Designing a minibinder against a 2Fe-2S ferredoxin-type protein

The target was a 2Fe-2S ferredoxin-type domain-containing protein from Acidobacteriota.

Target sequence: MNLTNLEDILEPFNRLIQINIQDETVSVPENNYLLRCLQFLKLEAISMGDFCWNGNCANCQVWVITDNGEKPVLSCRTRVQEGMKISRMSDTLKAIFIKPAP

Starting binder sequence: SLKKLEKQVRKIMKRKIKKVYEKYKDSLDTPEGRKFAIWQLRNQQQDLEQELGESKNPLLKKLAKKMKKEFRGLKKYEKALKALKNA

This is the structural model for those sequences.
Amino acid sequence: MNLTNLEDILEPFNRLIQINIQDETVSVPENNYLLRCLQFLKLEAISMGDFCWNGNCANCQVWVITDNGEKPVLSCRTRVQEGMKISRMSDTLKAIFIKPAP
Amino acid sequence: SLKKLEKQVRKIMKRKIKKVYEKYKDSLDTPEGRKFAIWQLRNQQQDLEQELGESKNPLLKKLAKKMKKEFRGLKKYEKALKALKNA
């Protein structure tokens, strides 16, 4: 068993950065894959969700707004950027994030 | 044997938990610091589960499923951090 890839320790971060999810500004850890940031926001739900974390499924798909319009990306393989604007989410992520209050 | 492999993998996870504790121990008195530490531990466990599940060894694949079920919630990580804080 190779132990070296088990040392994936994220840098201690000193700040949260702001991104937008469908008109809401949220604070997430810098220097992370976007799905890890979504997990930070909904820790238990994303942790228990049906995600592959390796790019082989589309359950983590989001759409980000760029200068060229709306672009689909896999959040498990896309690095977060400050000011990133997420306009759409997969059905799997919608079930976790888009829940009207009672 | 599956038991020997499980013991080795759990030892790796204990080391990872200790490393995360040492990084965030000064922050564990706040809800935010605890959230960051648990978030890190969950990600480390997920990486371990993924590596085991991608192995050609069927015993490691079986272990990956067992550990995924055991660590599905967050309580095991909270317990582990509390135990290290009290040690």
């Amino acid at each position: 068993m190779n132990l070296t890839n088990l040392e994936d320790i994220l840098e201690p971060f000193n700040r949260l950065i702001q991104i937008n999810i469908q008109d809401e500004t949220v604070s997430v850890p810098e220097n992370n894959y976007l799905l890890r940031c979504l997990q930070f926001l909904k820790l238990e739900a994303i942790s228990m969700g049906d995600f592959c974390w390796n790019g082989n499924c589309a359950n983590c798909q989001v759409w980000v707004i760029t200068d060229n319009g709306e672009k689909p990306v896999l959040s498990c393989r896309t690095r977060v950027q400050e000011g990133m604007k997420i306009s759409r989410m997969s059905d799997t992520l919608k079930a976790i994030f888009i829940k009207p209050a009672p | 044997s599956l038991k020997k492999l499980e013991k080795q993998v759990r030892k790796i996870m204990k080391r990872k938990i200790k490393k995360v504790y040492e990084k965030y121990k000064d922050s564990l008195d706040t809800p935010e610091g605890r959230k960051f530490a648990i978030w890190q531990l969950r990600n480390q466990q997920q990486d371990l589960e993924q590596e085991l599940g991608e192995s050609k060894n069927p015993l490691l694949k079986k272990l990956a499923k067992k550990m995924k079920k055991e660590f599905r919630g967050l309580k095991k990580y909270e317990k582990a951090l509390k135990a290290l804080k009290n040690a």

Nothing was tested at the bench; all structures and effects on binding are computed predictions.

Trial 1 made the substitution E32M in the binder's second helix, where the glutamate had no stable contact with the target. Carrying E32M, the binder was predicted to attach more firmly, and it became the template, the best design so far and the basis for further trials. The methionine grazed the target's F40, and contacts appeared elsewhere with the target's M1, L3 and P12. A nonpolar side chain probably suited that aromatic neighbour better than a charge did.

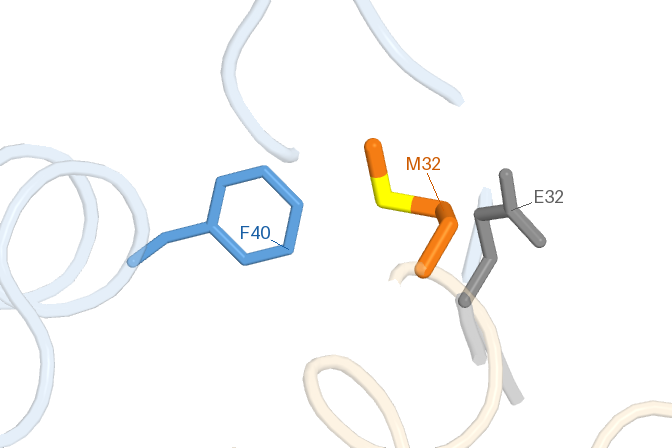
E32M beside the target's F40, with the old side chain gray, the new one orange and target residues blue. Each close-up shows one of several predicted models, with close polar atoms joined by dashes; the description keeps to bonds found in a majority of the models.

Trial 2 combined Y21H, W39F, G73K and L74F. Binder W39 had nestled among the target's P29, N32, R36, Q39, F40 and L43, hydrogen bonding to the backbone of R36. Binder L74 had touched the target's L43 and E44, G73 had brushed its M48, and Y21 had no lasting contact. This binder was predicted to stick far worse than the template and could not be placed reliably. Phenylalanine lacks tryptophan's reach and ring NH, a plausible cause, though not an isolated one.

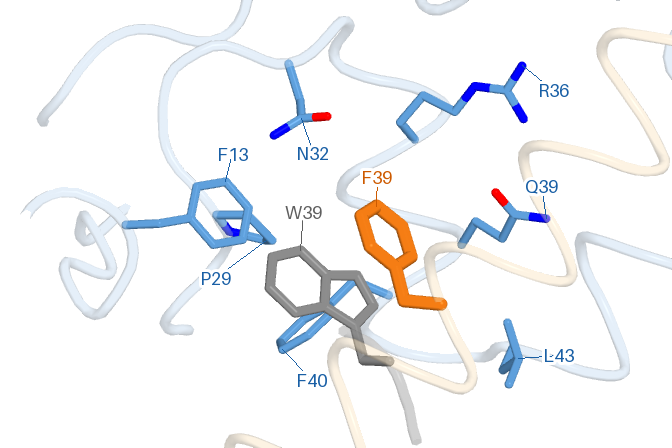
W39F among the target's P29, R36, Q39, F40 and L43.

Trial 3 made R15H in the first helix, replacing an arginine that formed a salt bridge with the target's E7. The short version for R15H: likely no change in binding, so the template stayed. The histidine held no contact, and the binder shifted, losing some packing on the target's L3 while gaining some on F40. The salt bridge seemed dispensable.

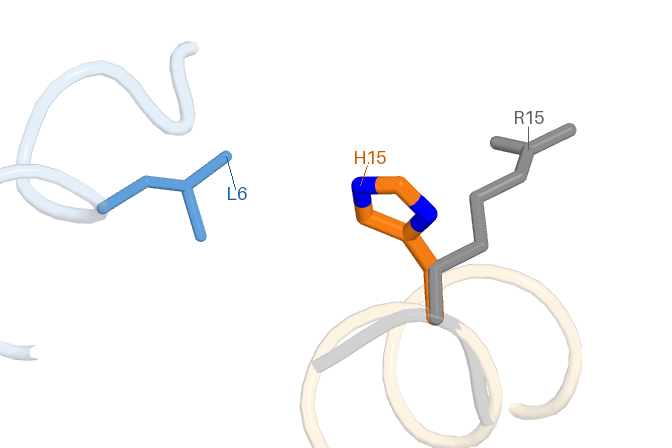
R15H with the target's L6.

Trial 4 joined K16I, W39V and L48Y. Binder K16 had skimmed the target's L6, E7 and I9, L48 had rested on its L6 and I9, and W39 occupied the pocket beside its R36 and F40. With these, the binder was expected to attach far less firmly. No trustworthy arrangement emerged. Valine would probably leave much of the tryptophan's space empty.

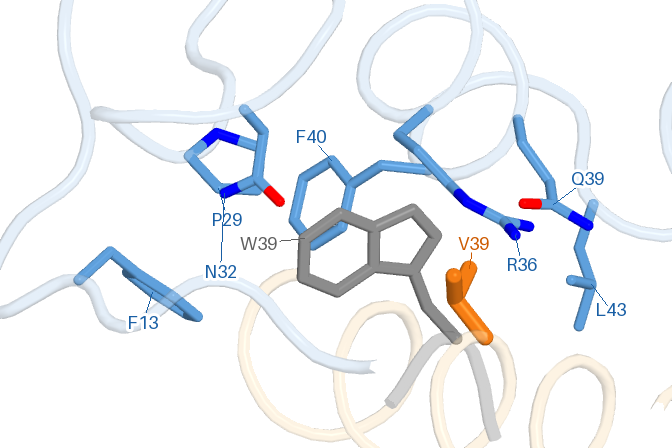
W39V facing the target's R36, Q39, F40 and L43.

Trial 5 made F36M, W39D and E51Q. Besides the pocket tryptophan, these replaced a phenylalanine lying against the target's N14, L16 and F40 and a glutamate touching its M1 and L6. The binder bearing them was modelled to stick far worse than the template, with no dependable placement. A small, charged aspartate among largely nonpolar surfaces was the likeliest cause.

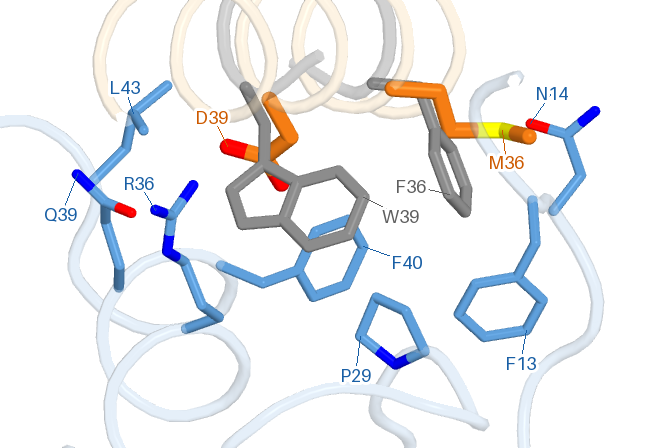
W39D and F36M near the target's F13, R36 and F40.

Trial 6 brought M32Q, L48D and L74V. Binder M32 had grazed the target's F40, L48 had met its L6 and I9, and L74 its L43 and E44. In short: likely worse binding. The binder shifted; V74 kept the leucine's partners, Q32 lost touch, and D48 lay against the target's L3. Putting polar groups beside hydrophobic target residues may explain the decline.

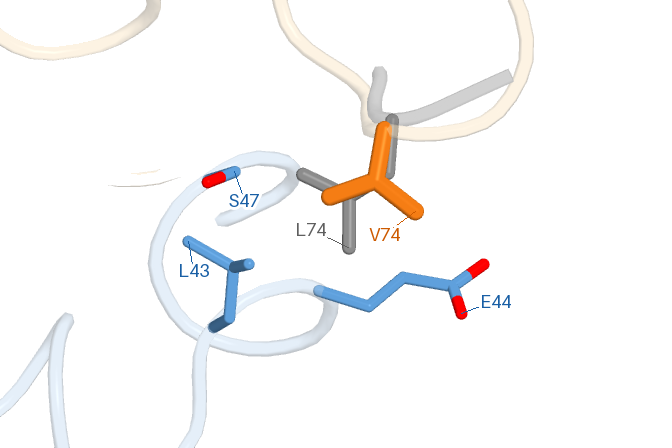
L74V against the target's L43, E44 and S47.

Trial 7 combined R15H, K16F, K35I and N43D. Binder R15 and K16 had lain by the target's E7, K35 had hydrogen bonded to the backbone of its F40 and L41, and N43 to its R36. Carrying these, the binder was predicted to attach far less firmly, and its position became uncertain. R15H had been harmless alone, so suspicion fell on the others. Isoleucine, for instance, cannot make lysine's side-chain hydrogen bonds.

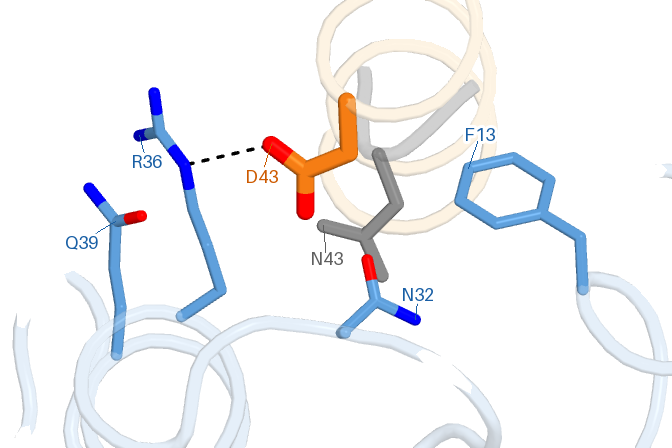
N43D near the target's N32, R36 and Q39.

Trial 8 made Y24N, K35L, W39F and L52W. Binder Y24 had hydrogen bonded to the target's N14 and L52 had brushed its L6, while K35 and W39 flanked its F40. This binder was computed to stick far worse than the template. No convincing complex formed, perhaps because both residues gripping the target's helix around F40 lost their hydrogen bond donors.

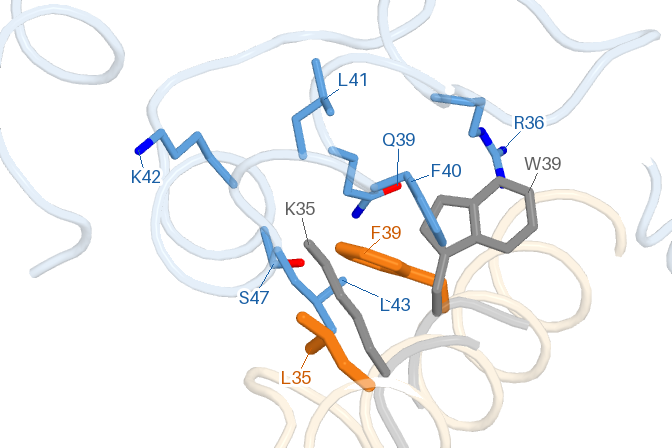
W39F and K35L near the target's R36, F40, L41 and L43.

Trial 9 changed the second helix with Q46N, L48I, Q50R and E51Q. Binder Q46 had touched the target's R36 and hydrogen bonded to its Q39, and Q50 had just reached its R77. Binder L48 and E51 had both contacted the target's L6. The upshot: likely better binding, and this became the template.

In a shifted pose, binder N46 kept the bond to the target's Q39, added one to the backbone of S47 and touched W53. Binder R50 lay against the target's W53 and N54, despite the like charge of R77 nearby, while I48 and Q51 made little or no contact. Closer engagement around the target's W53 may have driven the gain, though no substitution was tested alone.

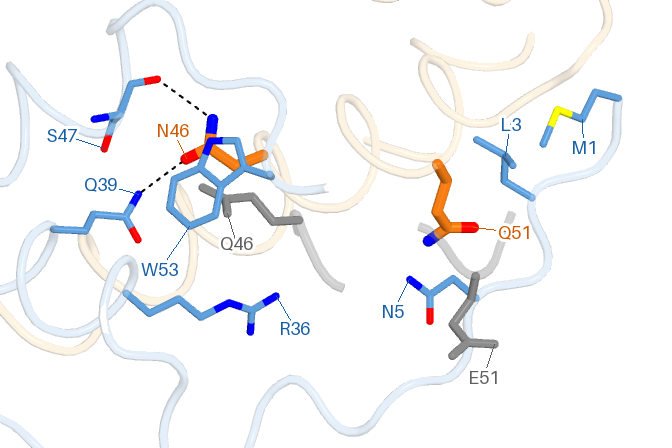
Q46N and E51Q with the target's M1, N5, Q39, S47 and W53.

Trial 10 made N46T, replacing the asparagine that engaged the target's Q39, S47 and W53. Carrying N46T, the binder was expected to attach about as firmly, and the template stayed. Threonine hydrogen bonded to the target's R36 instead and still touched S47 and W53. Either short polar side chain could apparently find partners here.

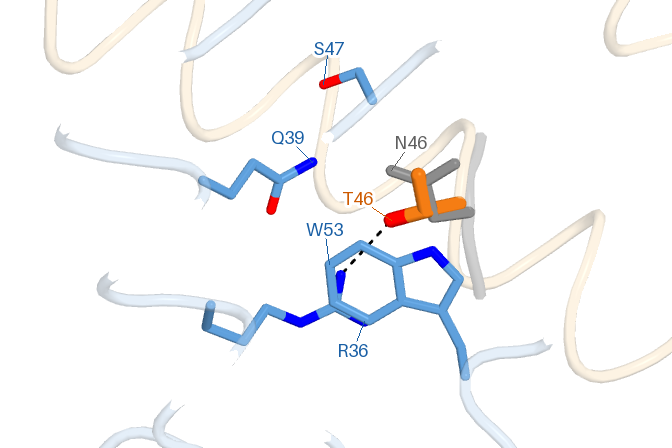
N46T among the target's R36, Q39, S47 and W53.

Trial 11 introduced K23W, G53Y and K68W. Binder K23 and G53 had lightly met the target's L10 and N54 respectively, and K68 had leaned on its M48. The binder bearing these was predicted to stick far worse than the template and had no reliable placement. The large rings may have crowded the edges of the interface.

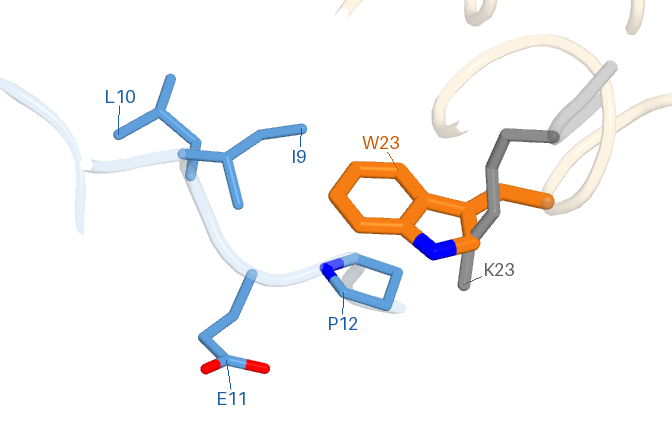
K23W beside the target's I9, L10, E11 and P12.

Trial 12 combined M32E, W39F, Q40E and N46Q. Binder M32 and Q40 had skimmed the target's F40 and E11 respectively, W39 filled its pocket, and N46 bonded to the target's Q39 and S47. Briefly: likely far worse binding. The binder's position was unresolved. Besides shrinking the tryptophan, this set undid the helpful E32M and may have placed a repelling charge near the target's E11.

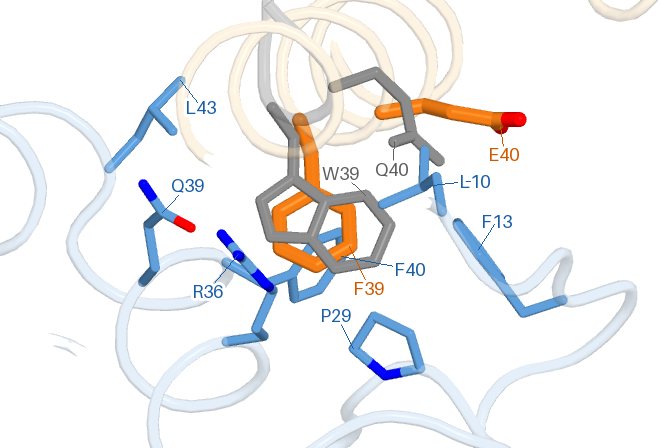
W39F and Q40E near the target's L10, F13, R36 and F40.

Trial 13 made I38G, W39I and N46K. Binder I38 and W39 had both lain against the target's L43, and N46 against its W53. With these, the binder was modelled to attach far less firmly, without a credible pose. Smaller side chains at 38 and 39 probably stripped away packing, and glycine also tends to weaken helices.

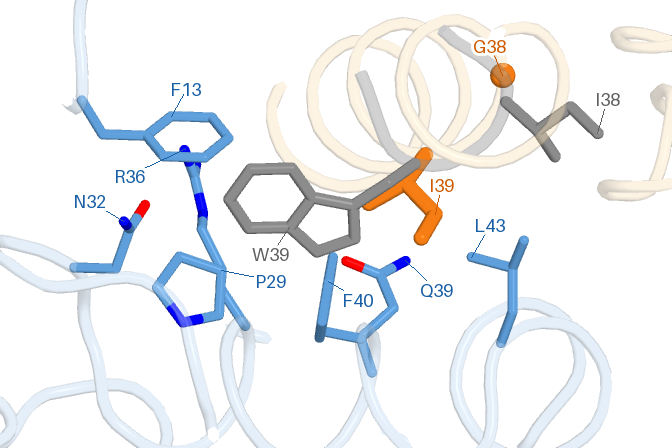
W39I and I38G facing the target's R36, F40 and L43.

Trial 14 brought K35D, F36M and E54D. Binder K35 had hydrogen bonded to the backbone of the target's F40, F36 had met its F13 and F40, and E54 its N54. This binder was predicted to stick far worse than the template. Binder M36 kept both aromatic partners and D54 hydrogen bonded to the target's N54, but D35 only grazed its L43. Aspartate, short and negative, was plausibly a poor neighbour for the target's backbone carbonyls.

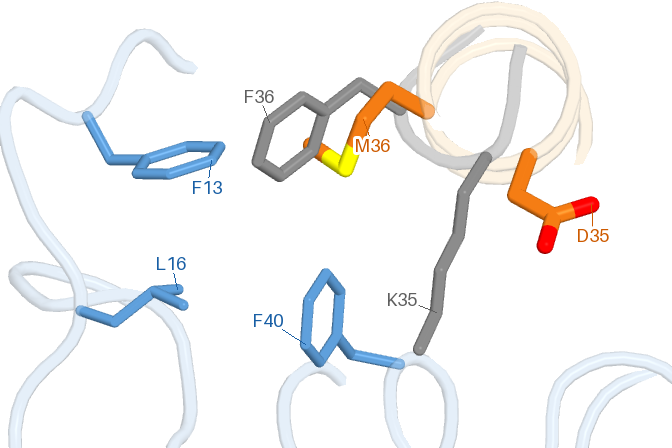
F36M and K35D near the target's F13, L16 and F40.

Trial 15 made Q8L, F36I, I48W and R50Q. Binder Q8 and I48 had no stable contacts, F36 had met the target's F13 and F40, and R50 its W53 and N54. The short version: likely far worse binding. Binder L8 reached the target's L3 and W48 brushed its L6, but I36 only skimmed its F40 and Q50 lost its N54. Branched isoleucine may have lacked the reach needed at 36.

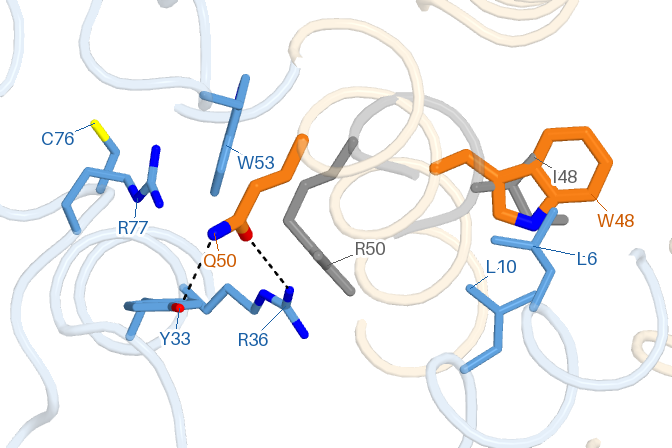
R50Q and I48W with the target's L6, R36, W53 and R77.

Trial 16 joined V20T, K35R and Q45L. Of the old residues, only K35 had steadily touched the target, at F40. Carrying these, the binder was expected to attach less firmly. Binder R35 kept the backbone hydrogen bond but leaned on the target's L43, while binder R42 lost its contacts with the target's L43 and E44. The larger arginine may have disturbed its neighbours, though the contacts did not settle this.

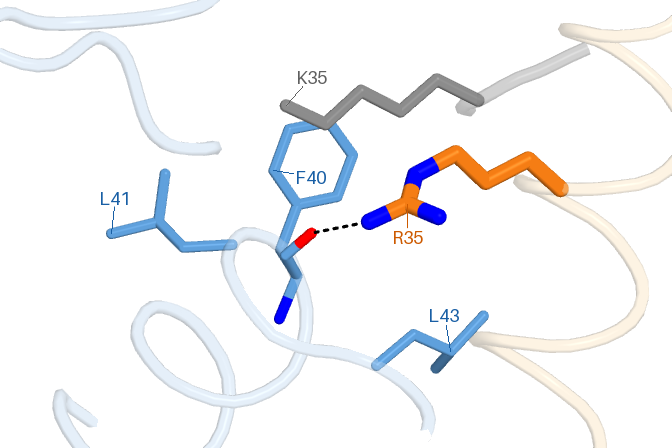
K35R beside the target's F40, L41 and L43.

Trial 17 made Q8F, I38R and E54Q. Binder Q8 had no lasting contact, I38 had rested on the target's L43, and E54 on its N54. The binder bearing these was predicted to stick better than the template and replaced it. Binder Q54 stayed on the target's N54, F8 and R38 lightly touched its L3 and L43 respectively, and K35 lost its backbone hydrogen bond. These contacts did not explain the gain.

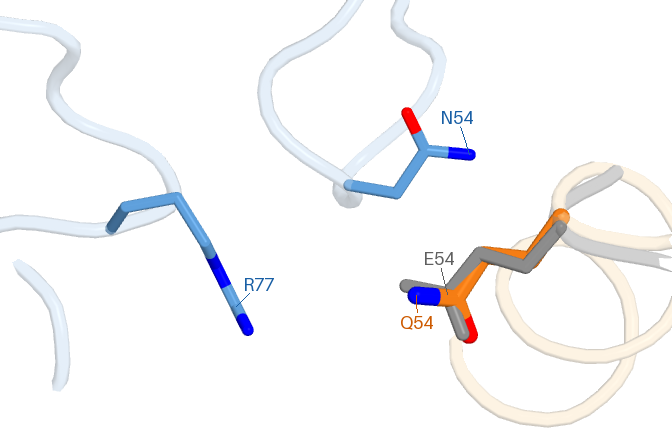
E54Q near the target's N54 and R77.

Trial 18 combined K14L, S27K and F36M. Binder K14 had no stable contact, S27 had touched the target's F13, and F36 its F13, N14 and F40. In short: likely better binding, and these were kept. Binder K27 and M36 both reached the target's P12, and M36 retained F13 and F40, while L14 made no contact. The first helix also gained contacts with the target's T4, D8 and I9. Flexible methionine may have fitted this patch well, and its earlier poor showings probably reflected its companion substitutions.

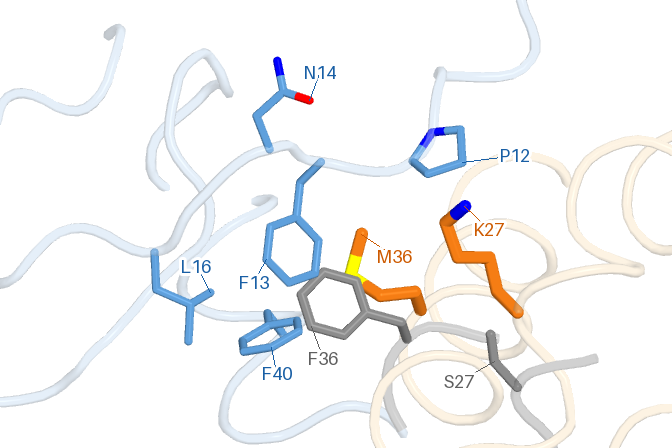
F36M and S27K near the target's P12, F13 and F40.

This was the best design overall, carrying the substitutions of trials 1, 9, 17 and 18, and it was predicted to bind far better than the starting binder.

Final binder sequence: SLKKLEKFVRKIMLRKIKKVYEKYKDKLDTPMGRKMARWQLRNQQNDIERQLGQSKNPLLKKLAKKMKKEFRGLKKYEKALKALKNA

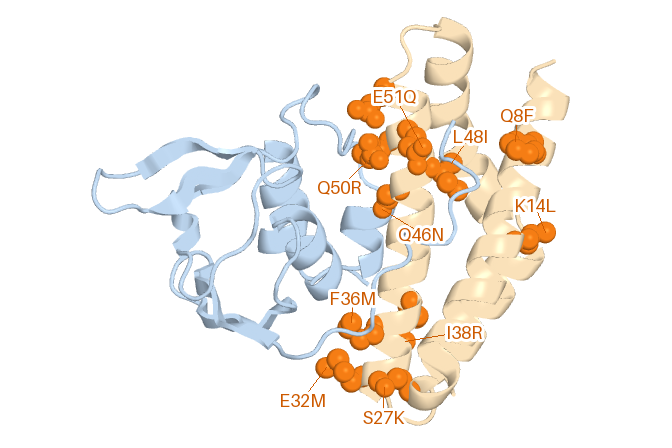
The final complex, with the target pale blue, the binder pale orange and side chains that differ from the start as orange spheres.

The predictions favored a binder whose second helix carried the interface, with tryptophan at 39 set among the target's P29, N32, R36, Q39, F40 and L43. Every variant replacing it fared far worse, although each had other changes too. Around it, they favored methionine at 32 and methionine or phenylalanine at 36 against the target's F40, lysine at 35, and asparagine at 43 bonding to the target's R36. Near the target's W53, a short polar residue at 46 and arginine at 50 did well, while the first helix added contacts from the target's L3 to P12. The features to avoid, all inferred from combined substitutions, were smaller residues at 39, aspartate at 35 or 48, isoleucine at 36, and bulky rings introduced together at 23, 53 and 68.